Student: The target is a bacterial DUF1653 domain-containing protein: MSMKTGLYRHYKGKDYFVFQIAHHSETHEPLVVYRCLYGDYSWWVRPMDMFTESVELAGESIARFRFVRELDEQEIRQYAAPAVGDGALE

The starting antibody Fv, numbered sequentially along each chain, is: VH: EVQLVQSGAEVKKPGASVKVSCKASGYTFTSHAMHWVRQAPGQGLEWIGGINAYFRKTFYRRKFQGRVTMTADTSTSTVYMELSSLRSEDTAVYYCARNKHGHNFIAYWGQGTLVTVSS VL: DVQVTQSPSSLSASVGDRVTITCRSSESIDDDDHGNYLSWYLHKPGKAPQLLIYEISNRASGVPDRFSGSGSGTDFTLTISSLQPEDFATYYCQQIDGNYSTFGQGTKVEIK

The two are predicted to dock like this:
Amino acid sequence: MSMKTGLYRHYKGKDYFVFQIAHHSETHEPLVVYRCLYGDYSWWVRPMDMFTESVELAGESIARFRFVRELDEQEIRQYAAPAVGDGALE
Amino acid sequence: EVQLVQSGAEVKKPGASVKVSCKASGYTFTSHAMHWVRQAPGQGLEWIGGINAYFRKTFYRRKFQGRVTMTADTSTSTVYMELSSLRSEDTAVYYCARNKHGHNFIAYWGQGTLVTVSS
Amino acid sequence: DVQVTQSPSSLSASVGDRVTITCRSSESIDDDDHGNYLSWYLHKPGKAPQLLIYEISNRASGVPDRFSGSGSGTDFTLTISSLQPEDFATYYCQQIDGNYSTFGQGTKVEIK
């Protein structure tokens, strides 16, 4: 199953930028590379099966991370940028 | 090596504003958000909000929304917190604080700035 | 907004006593994969707060073994196994939820 990159929303309401699908170099397992759009804006890696799983909440099955929309080029540049100031980018 | 150095104590009248500075050193200034926490006399710690200088994003506790403004000057590695429409209950020690890299808990605190609001 | 409540508000104890402080969150903490966690701080007048425990149960660097944290869901505990003279202070739990942070109201530990 292919997975879109872009804006995702965790079922608790926090937003994430899914940047790329990578592969574990030894197991070849697909891994989602994504970034918190809150807090320290840290980068994370999660197995695709775990990222795309559903959770049970109040008897309902909902997506753990729901696809919201694709991002335009300007948004991708902003969200993929290193955590440094505008003038500090090399 | 991370150091957060705040401006000195302030005495203000009700209705005025105060602007507290926090100069950061020992790390890449834009790599982490800066948080502000206060403690009124005889009270507990109260988180006010924070700023991410790289993304130019501020996030404020709802009770301070509309009265607090946080800004950053990357050329001096300094964060500012301005609190307006001061009341006597705003008398407190104000701290800037930074999270530990890779974690969300606060690991570095400024020395604190006493703001006294009295008529 | 998440509410965080500590108990007791204060306690008196002697050097060598075992002390427990509890912290209750209005929402479960355990379901967040990305730093919705609980920390404990020690705070003395005139000093900045000192981190003791992060992510529920991890001792911060330099924190003595007598401090331990535990808990899950909405209920969390800081334990001081044998209180020392330097441990008389006010203790805070802190829940971190995304960009937002909430401190408990504090527990003052006083010498008996």

Tutor: Every structure and binding outcome here is computed rather than measured.

Student: The first trial is VL D32W, replacing a salt bridge to target K14. Is predicted binding unaffected?

Tutor: Yes, essentially. The tryptophan finds no steady contact, so that bridge seems dispensable. The starting design stays.

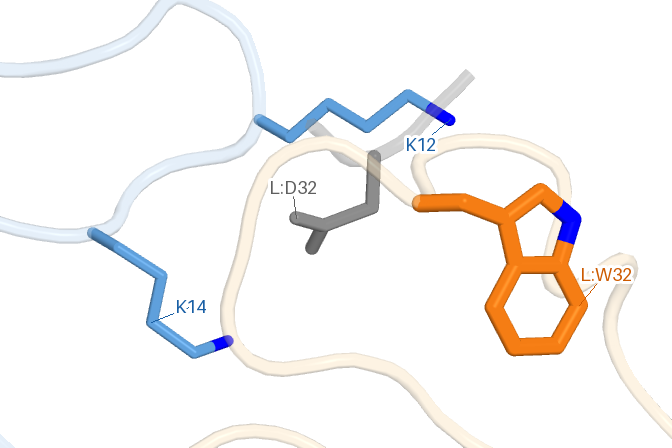
VL D32W near target K12 and K14, with the old side chain gray, the new one orange and target residues blue. Throughout, dashed lines are the polar contacts of just the one model drawn; the discussion ignores those that don't recur across predictions.

Student: VL G98 grazes target K14, Y38 and G39. True or false: VL G98L boosts predicted affinity.

Tutor: False; predicted affinity goes down, and glycine stays. No reliable pose emerges, but this loop may need glycine's small size or flexibility.

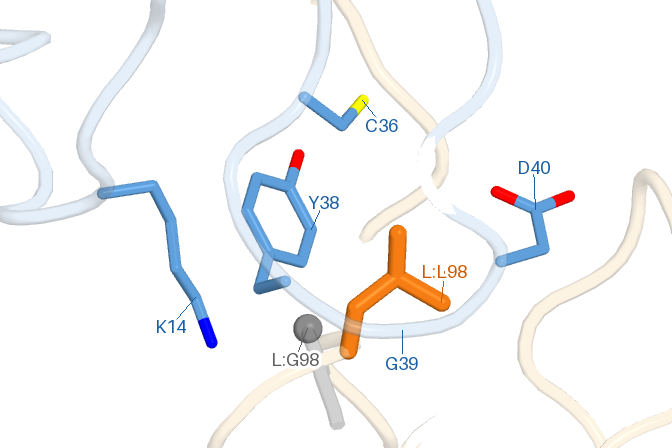
VL G98L near target K14, Y38 and G39.

Student: VH F55 rests against target R35, Y41 and Q78. Is VH F55Y an improvement?

Tutor: No, it's predicted to be on par and isn't kept. Tyrosine retains target Y41 and Q78 while trading R35 for Y79 and V84, apparently an even exchange.

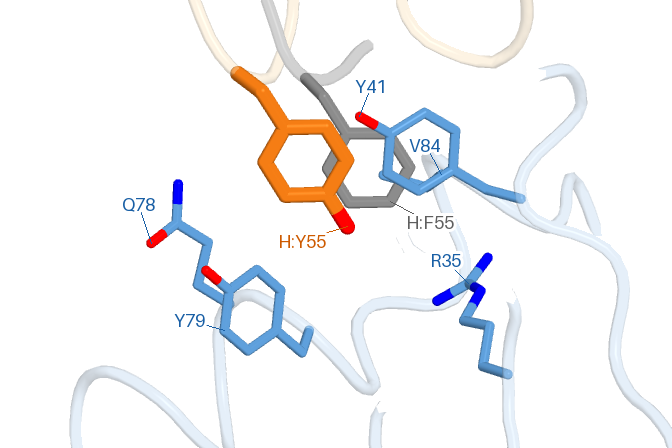
VH F55Y among target R35, Y41, Q78, Y79 and V84.

Student: VL N99 touches target Y38 and hydrogen-bonds to the G39 backbone. Does VL N99D strengthen binding?

Tutor: Yes, predicted binding strengthens, making this the best design so far. Aspartate keeps both contacts, and its charge may suit nearby target K14. Elsewhere, VH Y54 and VH N104 gain hydrogen bonds to the target backbone at Q78 and D40 respectively, while VH N52 leaves target Y41.

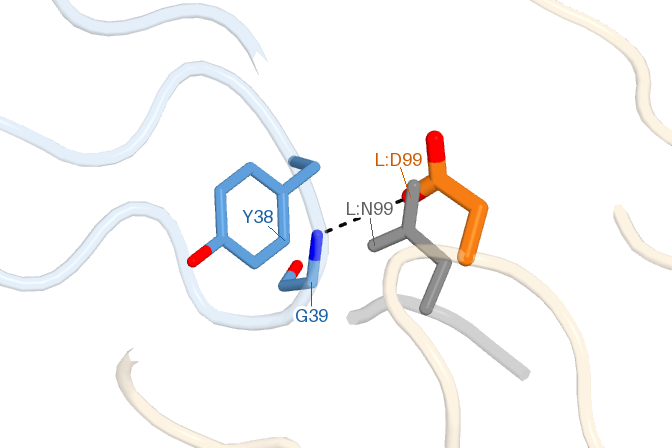
VL N99D beside target Y38 and G39.

Student: Next come VH Y27F and F55I with VL D97S and D99N. VH Y27 has no steady contact, VH F55 touches target Y41, Q78 and Y79, VL D97 pairs with target K14, and VL D99 holds target Y38 and G39. Is binding unaffected?

Tutor: No, it's predicted to drop, so none is kept. The pose shifts: VH F27 grazes target V84 to D86, and VH I55 meets target L37 and Y79. The salt bridge to target K14 and hydrogen bond to G39 disappear. Removing two acids near that lysine may hurt, but no mutation is isolated.

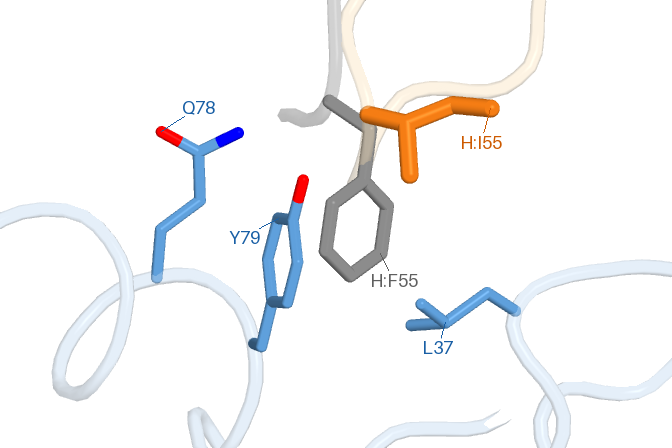
VH F55I near target L37, Q78 and Y79, with the old binder laid onto the new pose.

Student: VL D30 only brushes target K12. True or false: VL D30N raises affinity.

Tutor: False; computed affinity stays level, and aspartate remains. A backbone hydrogen bond to target K12 appears but seems to add little.

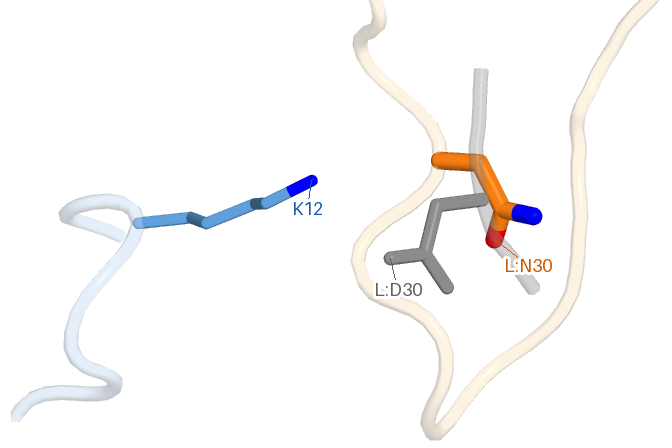
VL D30N beside target K12.

Student: What about VH R56K, at a position without steady contact, plus VL D30E, at that same light touch on target K12? Is the pair an improvement?

Tutor: No, it's modelled as on par and is set aside. Both mutations preserve charge and neither new residue holds the target, which probably explains the tie.

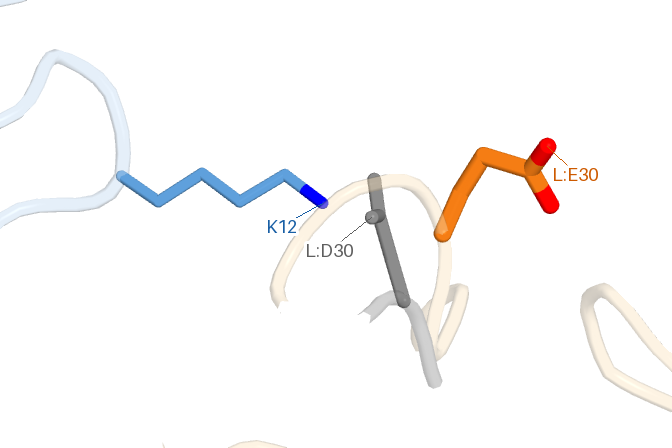
VL D30E near target K12.

Student: VH Y27 still lacks a partner, while VH K57 hydrogen-bonds to the backbone of target L37. Do VH Y27R and K57H strengthen binding?

Tutor: Yes, predicted binding is stronger, and both carry forward. VH H57 lies against target Y38 and Y41, and VH R27 just reaches target D86. In the shifted pose, VH H32, A33 and N52 engage the target's G39–D40 stretch, while the hydrogen bonds from VH Y54 and N104 go. A ring plausibly suits the tyrosines, and arginine the acid, though their contributions can't be separated.

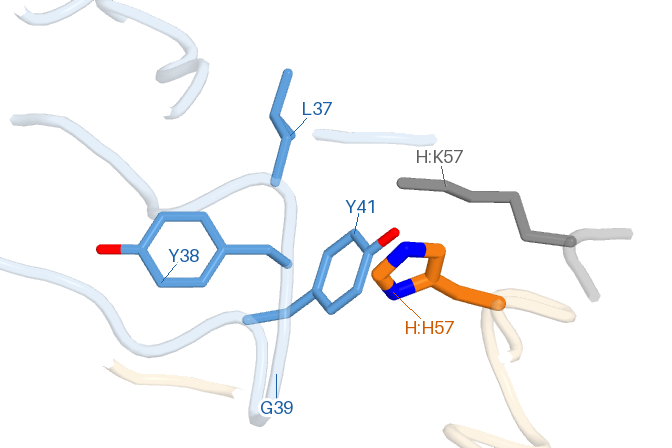
VH K57H beside target L37, Y38, G39 and Y41.

Student: Now take VH T30Y, F55T and H103N with VL H34F. VH T30 skims target V84 to D86, VH F55 contacts target R35 and Y41, and VH H103 brushes target D40. VL H34 hydrogen-bonds to target Y16 and Y34 and touches W44 and F65. Is binding unchanged?

Tutor: No, it's predicted to fall sharply, and all are discarded. Without a dependable pose the cause is uncertain; losing the VH F55 ring or the VL H34 hydrogen bonds could contribute.

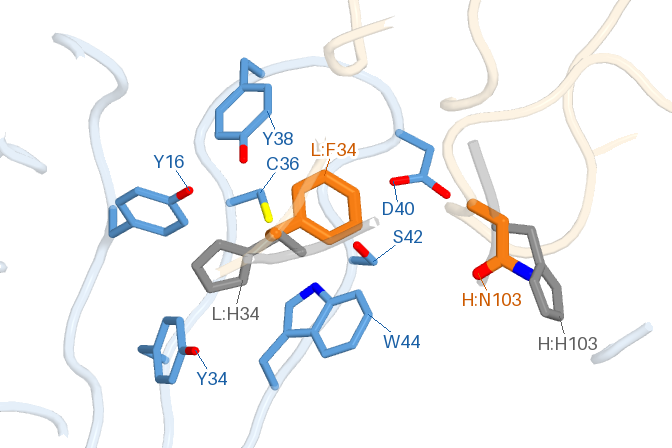
VL H34F and VH H103N with target Y16, Y34, D40 and W44.

Student: VL D31 bonds with target Y11, K12 and R64, VL G35 and N36 have no stable contacts, and VL D97 pairs with target K14. True or false: VL D31P, G35I, N36D and D97L together boost affinity.

Tutor: True, predicted affinity goes up, and all join the best design so far. VL P31 lets go, but VL I35 lies against target H10, K12 and K14, VL D36 forms a salt bridge with target K12, and VL L97 touches that lysine too. VL D30 picks up target R64, while VL H34 loses some contacts. Lysine has a greasy stem and a charged tip, so combining hydrophobic residues with an acid may suit it.

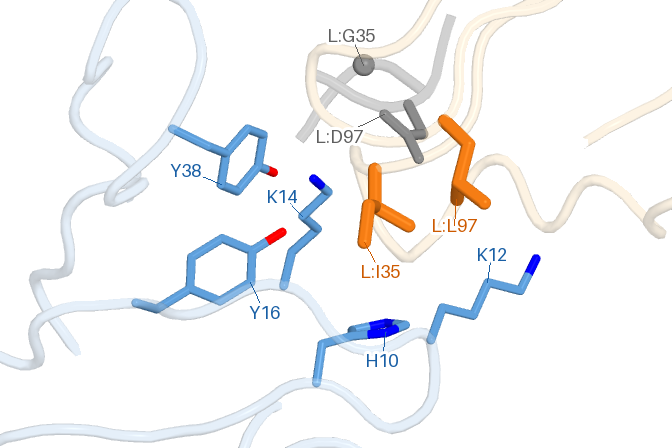
VL G35I and D97L near target H10, K12 and K14, with the old binder laid onto the new pose.

Student: VH H101 contacts target G87 and E90, and VL I35 covers target H10, K12 and K14. Is VH H101N with VL I35L an improvement?

Tutor: No, predicted binding is on par, so neither is kept. VH N101 merely grazes target D86, while VL L35 keeps isoleucine's partners and adds target Y38. Both mutations may be harmless, or their effects may cancel.

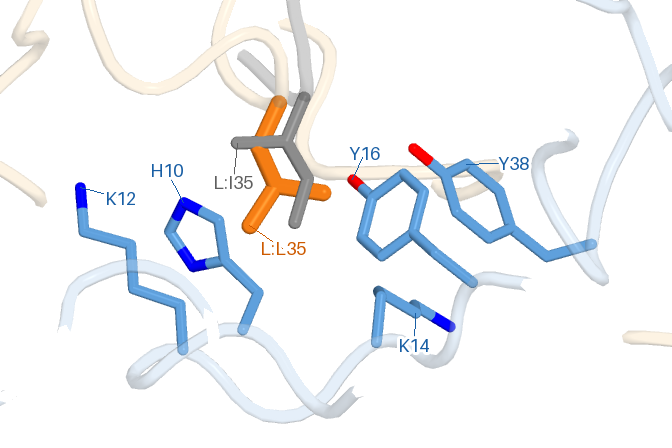
VL I35L among target H10, K12, K14 and Y38.

Student: VL Y37 brushes target W44, and VL D99 now forms a salt bridge with target K14 besides holding Y38 and G39. Would VL Y37V and D99Y leave binding unaffected?

Tutor: No, modelled binding drops steeply, and both are rejected. VL V37 has no steady contact. VL Y99 lies along target Y38 to D40 without the salt bridge or hydrogen bond. Packing probably can't replace those bonds, though the valine may share the blame.

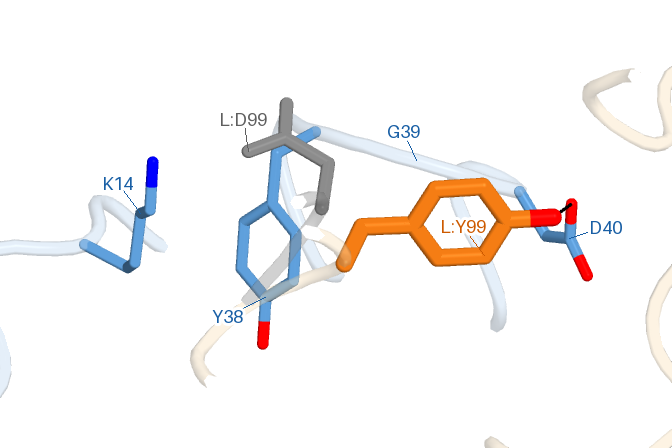
VL D99Y beside target K14, Y38, G39 and D40.

Student: VH N52 hydrogen-bonds to target G39 and touches Y41, while VH Y54 rests on target V84. True or false: VH N52K with Y54I increases affinity.

Tutor: False; predicted affinity is far lower, so the pair is dropped. VH K52 keeps the hydrogen bond but loses target Y41, and VH I54 meets target A83 and V84. VH H32 and A33 lose their hold on target G39 and D40, suggesting that the longer lysine may disturb a close fit.

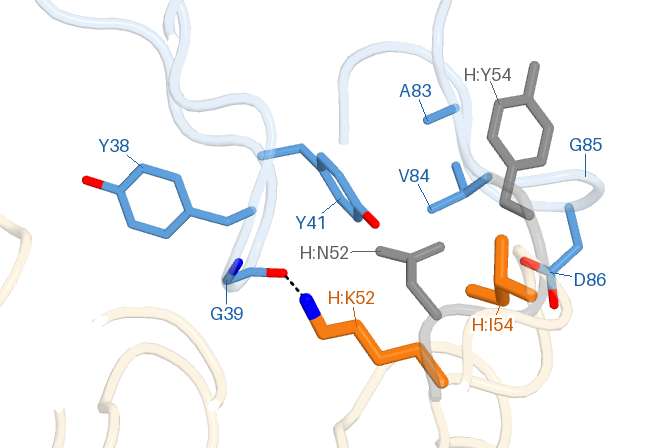
VH N52K and Y54I near target G39, Y41, A83 and V84.

Student: Next are VH S31R, H57V and H101I with VL I35Y. VH S31 skims target G39, D40, A83 and V84, and VH H57 contacts target Y38 and Y41. VH H101 holds target G87 and E90, and VL I35 target H10, K12 and K14. Is this an improvement?

Tutor: No, it's a predicted step backward and isn't kept. VH R31 pairs with target D86, VH I101 still touches target E90, and VL Y35 adds a hydrogen bond to target K12. However, VH V57 hardly reaches target Y41, VL L97 leaves target K12, and VL D99 loses its bond to target G39. Those losses seem to outweigh the gains.

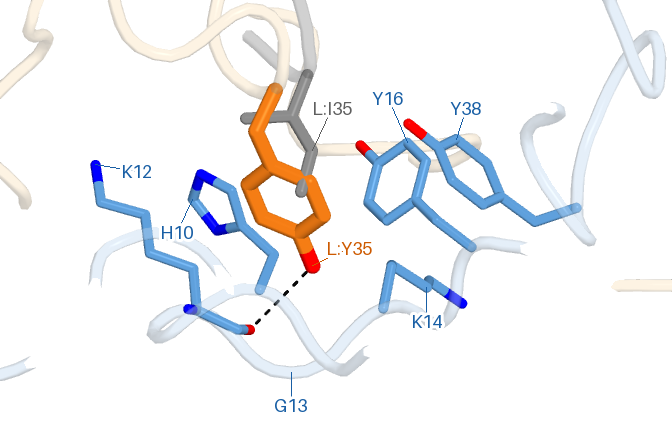
VL I35Y among target H10, K12 and K14.

Student: VL D36 and D99 form salt bridges with target K12 and K14 respectively. Do VL D36N and D99H strengthen binding?

Tutor: No, predicted binding gets much weaker, so both aspartates stay. VL N36 only brushes target K12, although VL H99 hydrogen-bonds to target K14. Both bridges vanish, as does that between VL D33 and target R64. Polarity alone seems a poor substitute for negative charge here.

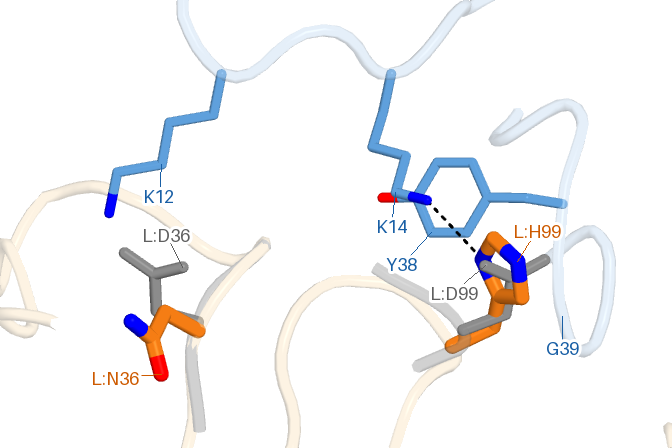
VL D99H and D36N with target K12, K14, Y38 and G39.

Student: VL D36K alone replaces the acid paired with target K12. Is binding unaffected?

Tutor: No, a large drop is predicted, and aspartate stays. The new lysine sits close to target K12, probably turning attraction into repulsion.

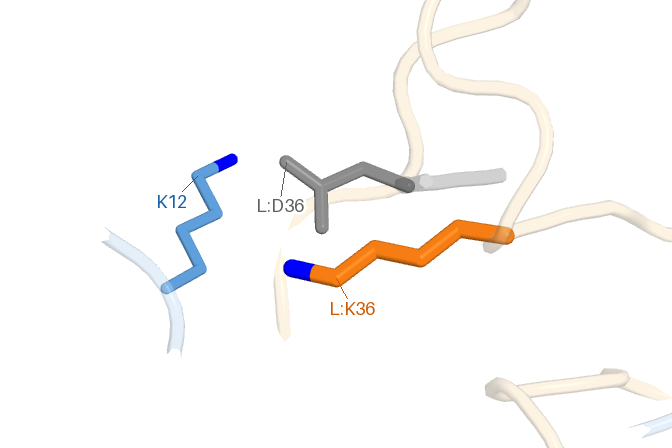
VL D36K beside target K12.

Student: VL I29 lightly touches target K12. True or false: VL I29V boosts affinity.

Tutor: False; expected affinity stays level, and isoleucine remains. The shorter valine makes no steady contact, suggesting that this touch matters little.

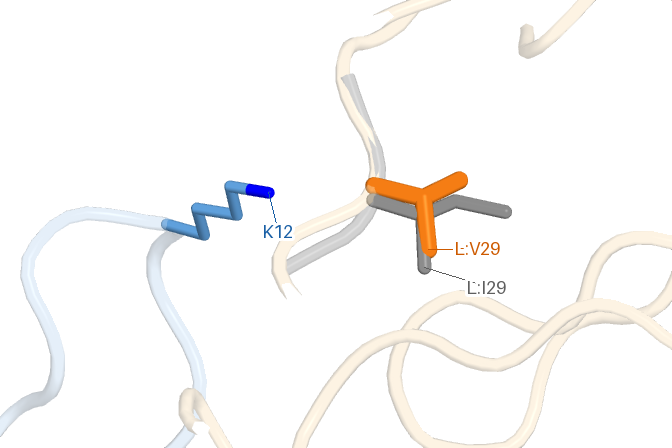
VL I29V near target K12.

Student: Which design is best overall?

Tutor: The one carrying VH Y27R and K57H with VL D31P, G35I, N36D, D97L and N99D. It's predicted to bind far better than the start, with moderate confidence in its interface: VH: EVQLVQSGAEVKKPGASVKVSCKASGRTFTSHAMHWVRQAPGQGLEWIGGINAYFRHTFYRRKFQGRVTMTADTSTSTVYMELSSLRSEDTAVYYCARNKHGHNFIAYWGQGTLVTVSS VL: DVQVTQSPSSLSASVGDRVTITCRSSESIDPDDHIDYLSWYLHKPGKAPQLLIYEISNRASGVPDRFSGSGSGTDFTLTISSLQPEDFATYYCQQILGDYSTFGQGTKVEIK

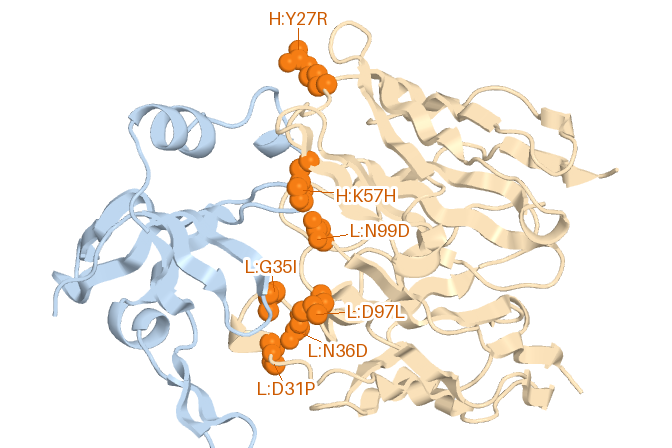
The final complex, with the target pale blue, the binder pale orange and side chains that differ from the start as orange spheres.

Student: What does this target want from a binder?

Tutor: The predictions favor aspartates at VL 36 and 99, facing target K12 and K14, with aliphatic side chains at VL 35 and 97 alongside. VL D30 and D33 pair with target R64, and VL H34 rests on target W44.

They also favor a close fit around target Y38 to Y41, with small VH A33, asparagine at VH 52 and rings at VH 55 and 57. VH R27 and R98 complement target D86 and E90. Many of these preferences rest on grouped mutations or modelled contacts alone, so they remain tentative.

The predictions argue against positive charge at VL 36, bulk at VL 98 and, less directly, losing the acid at VL 99 or lengthening VH 52.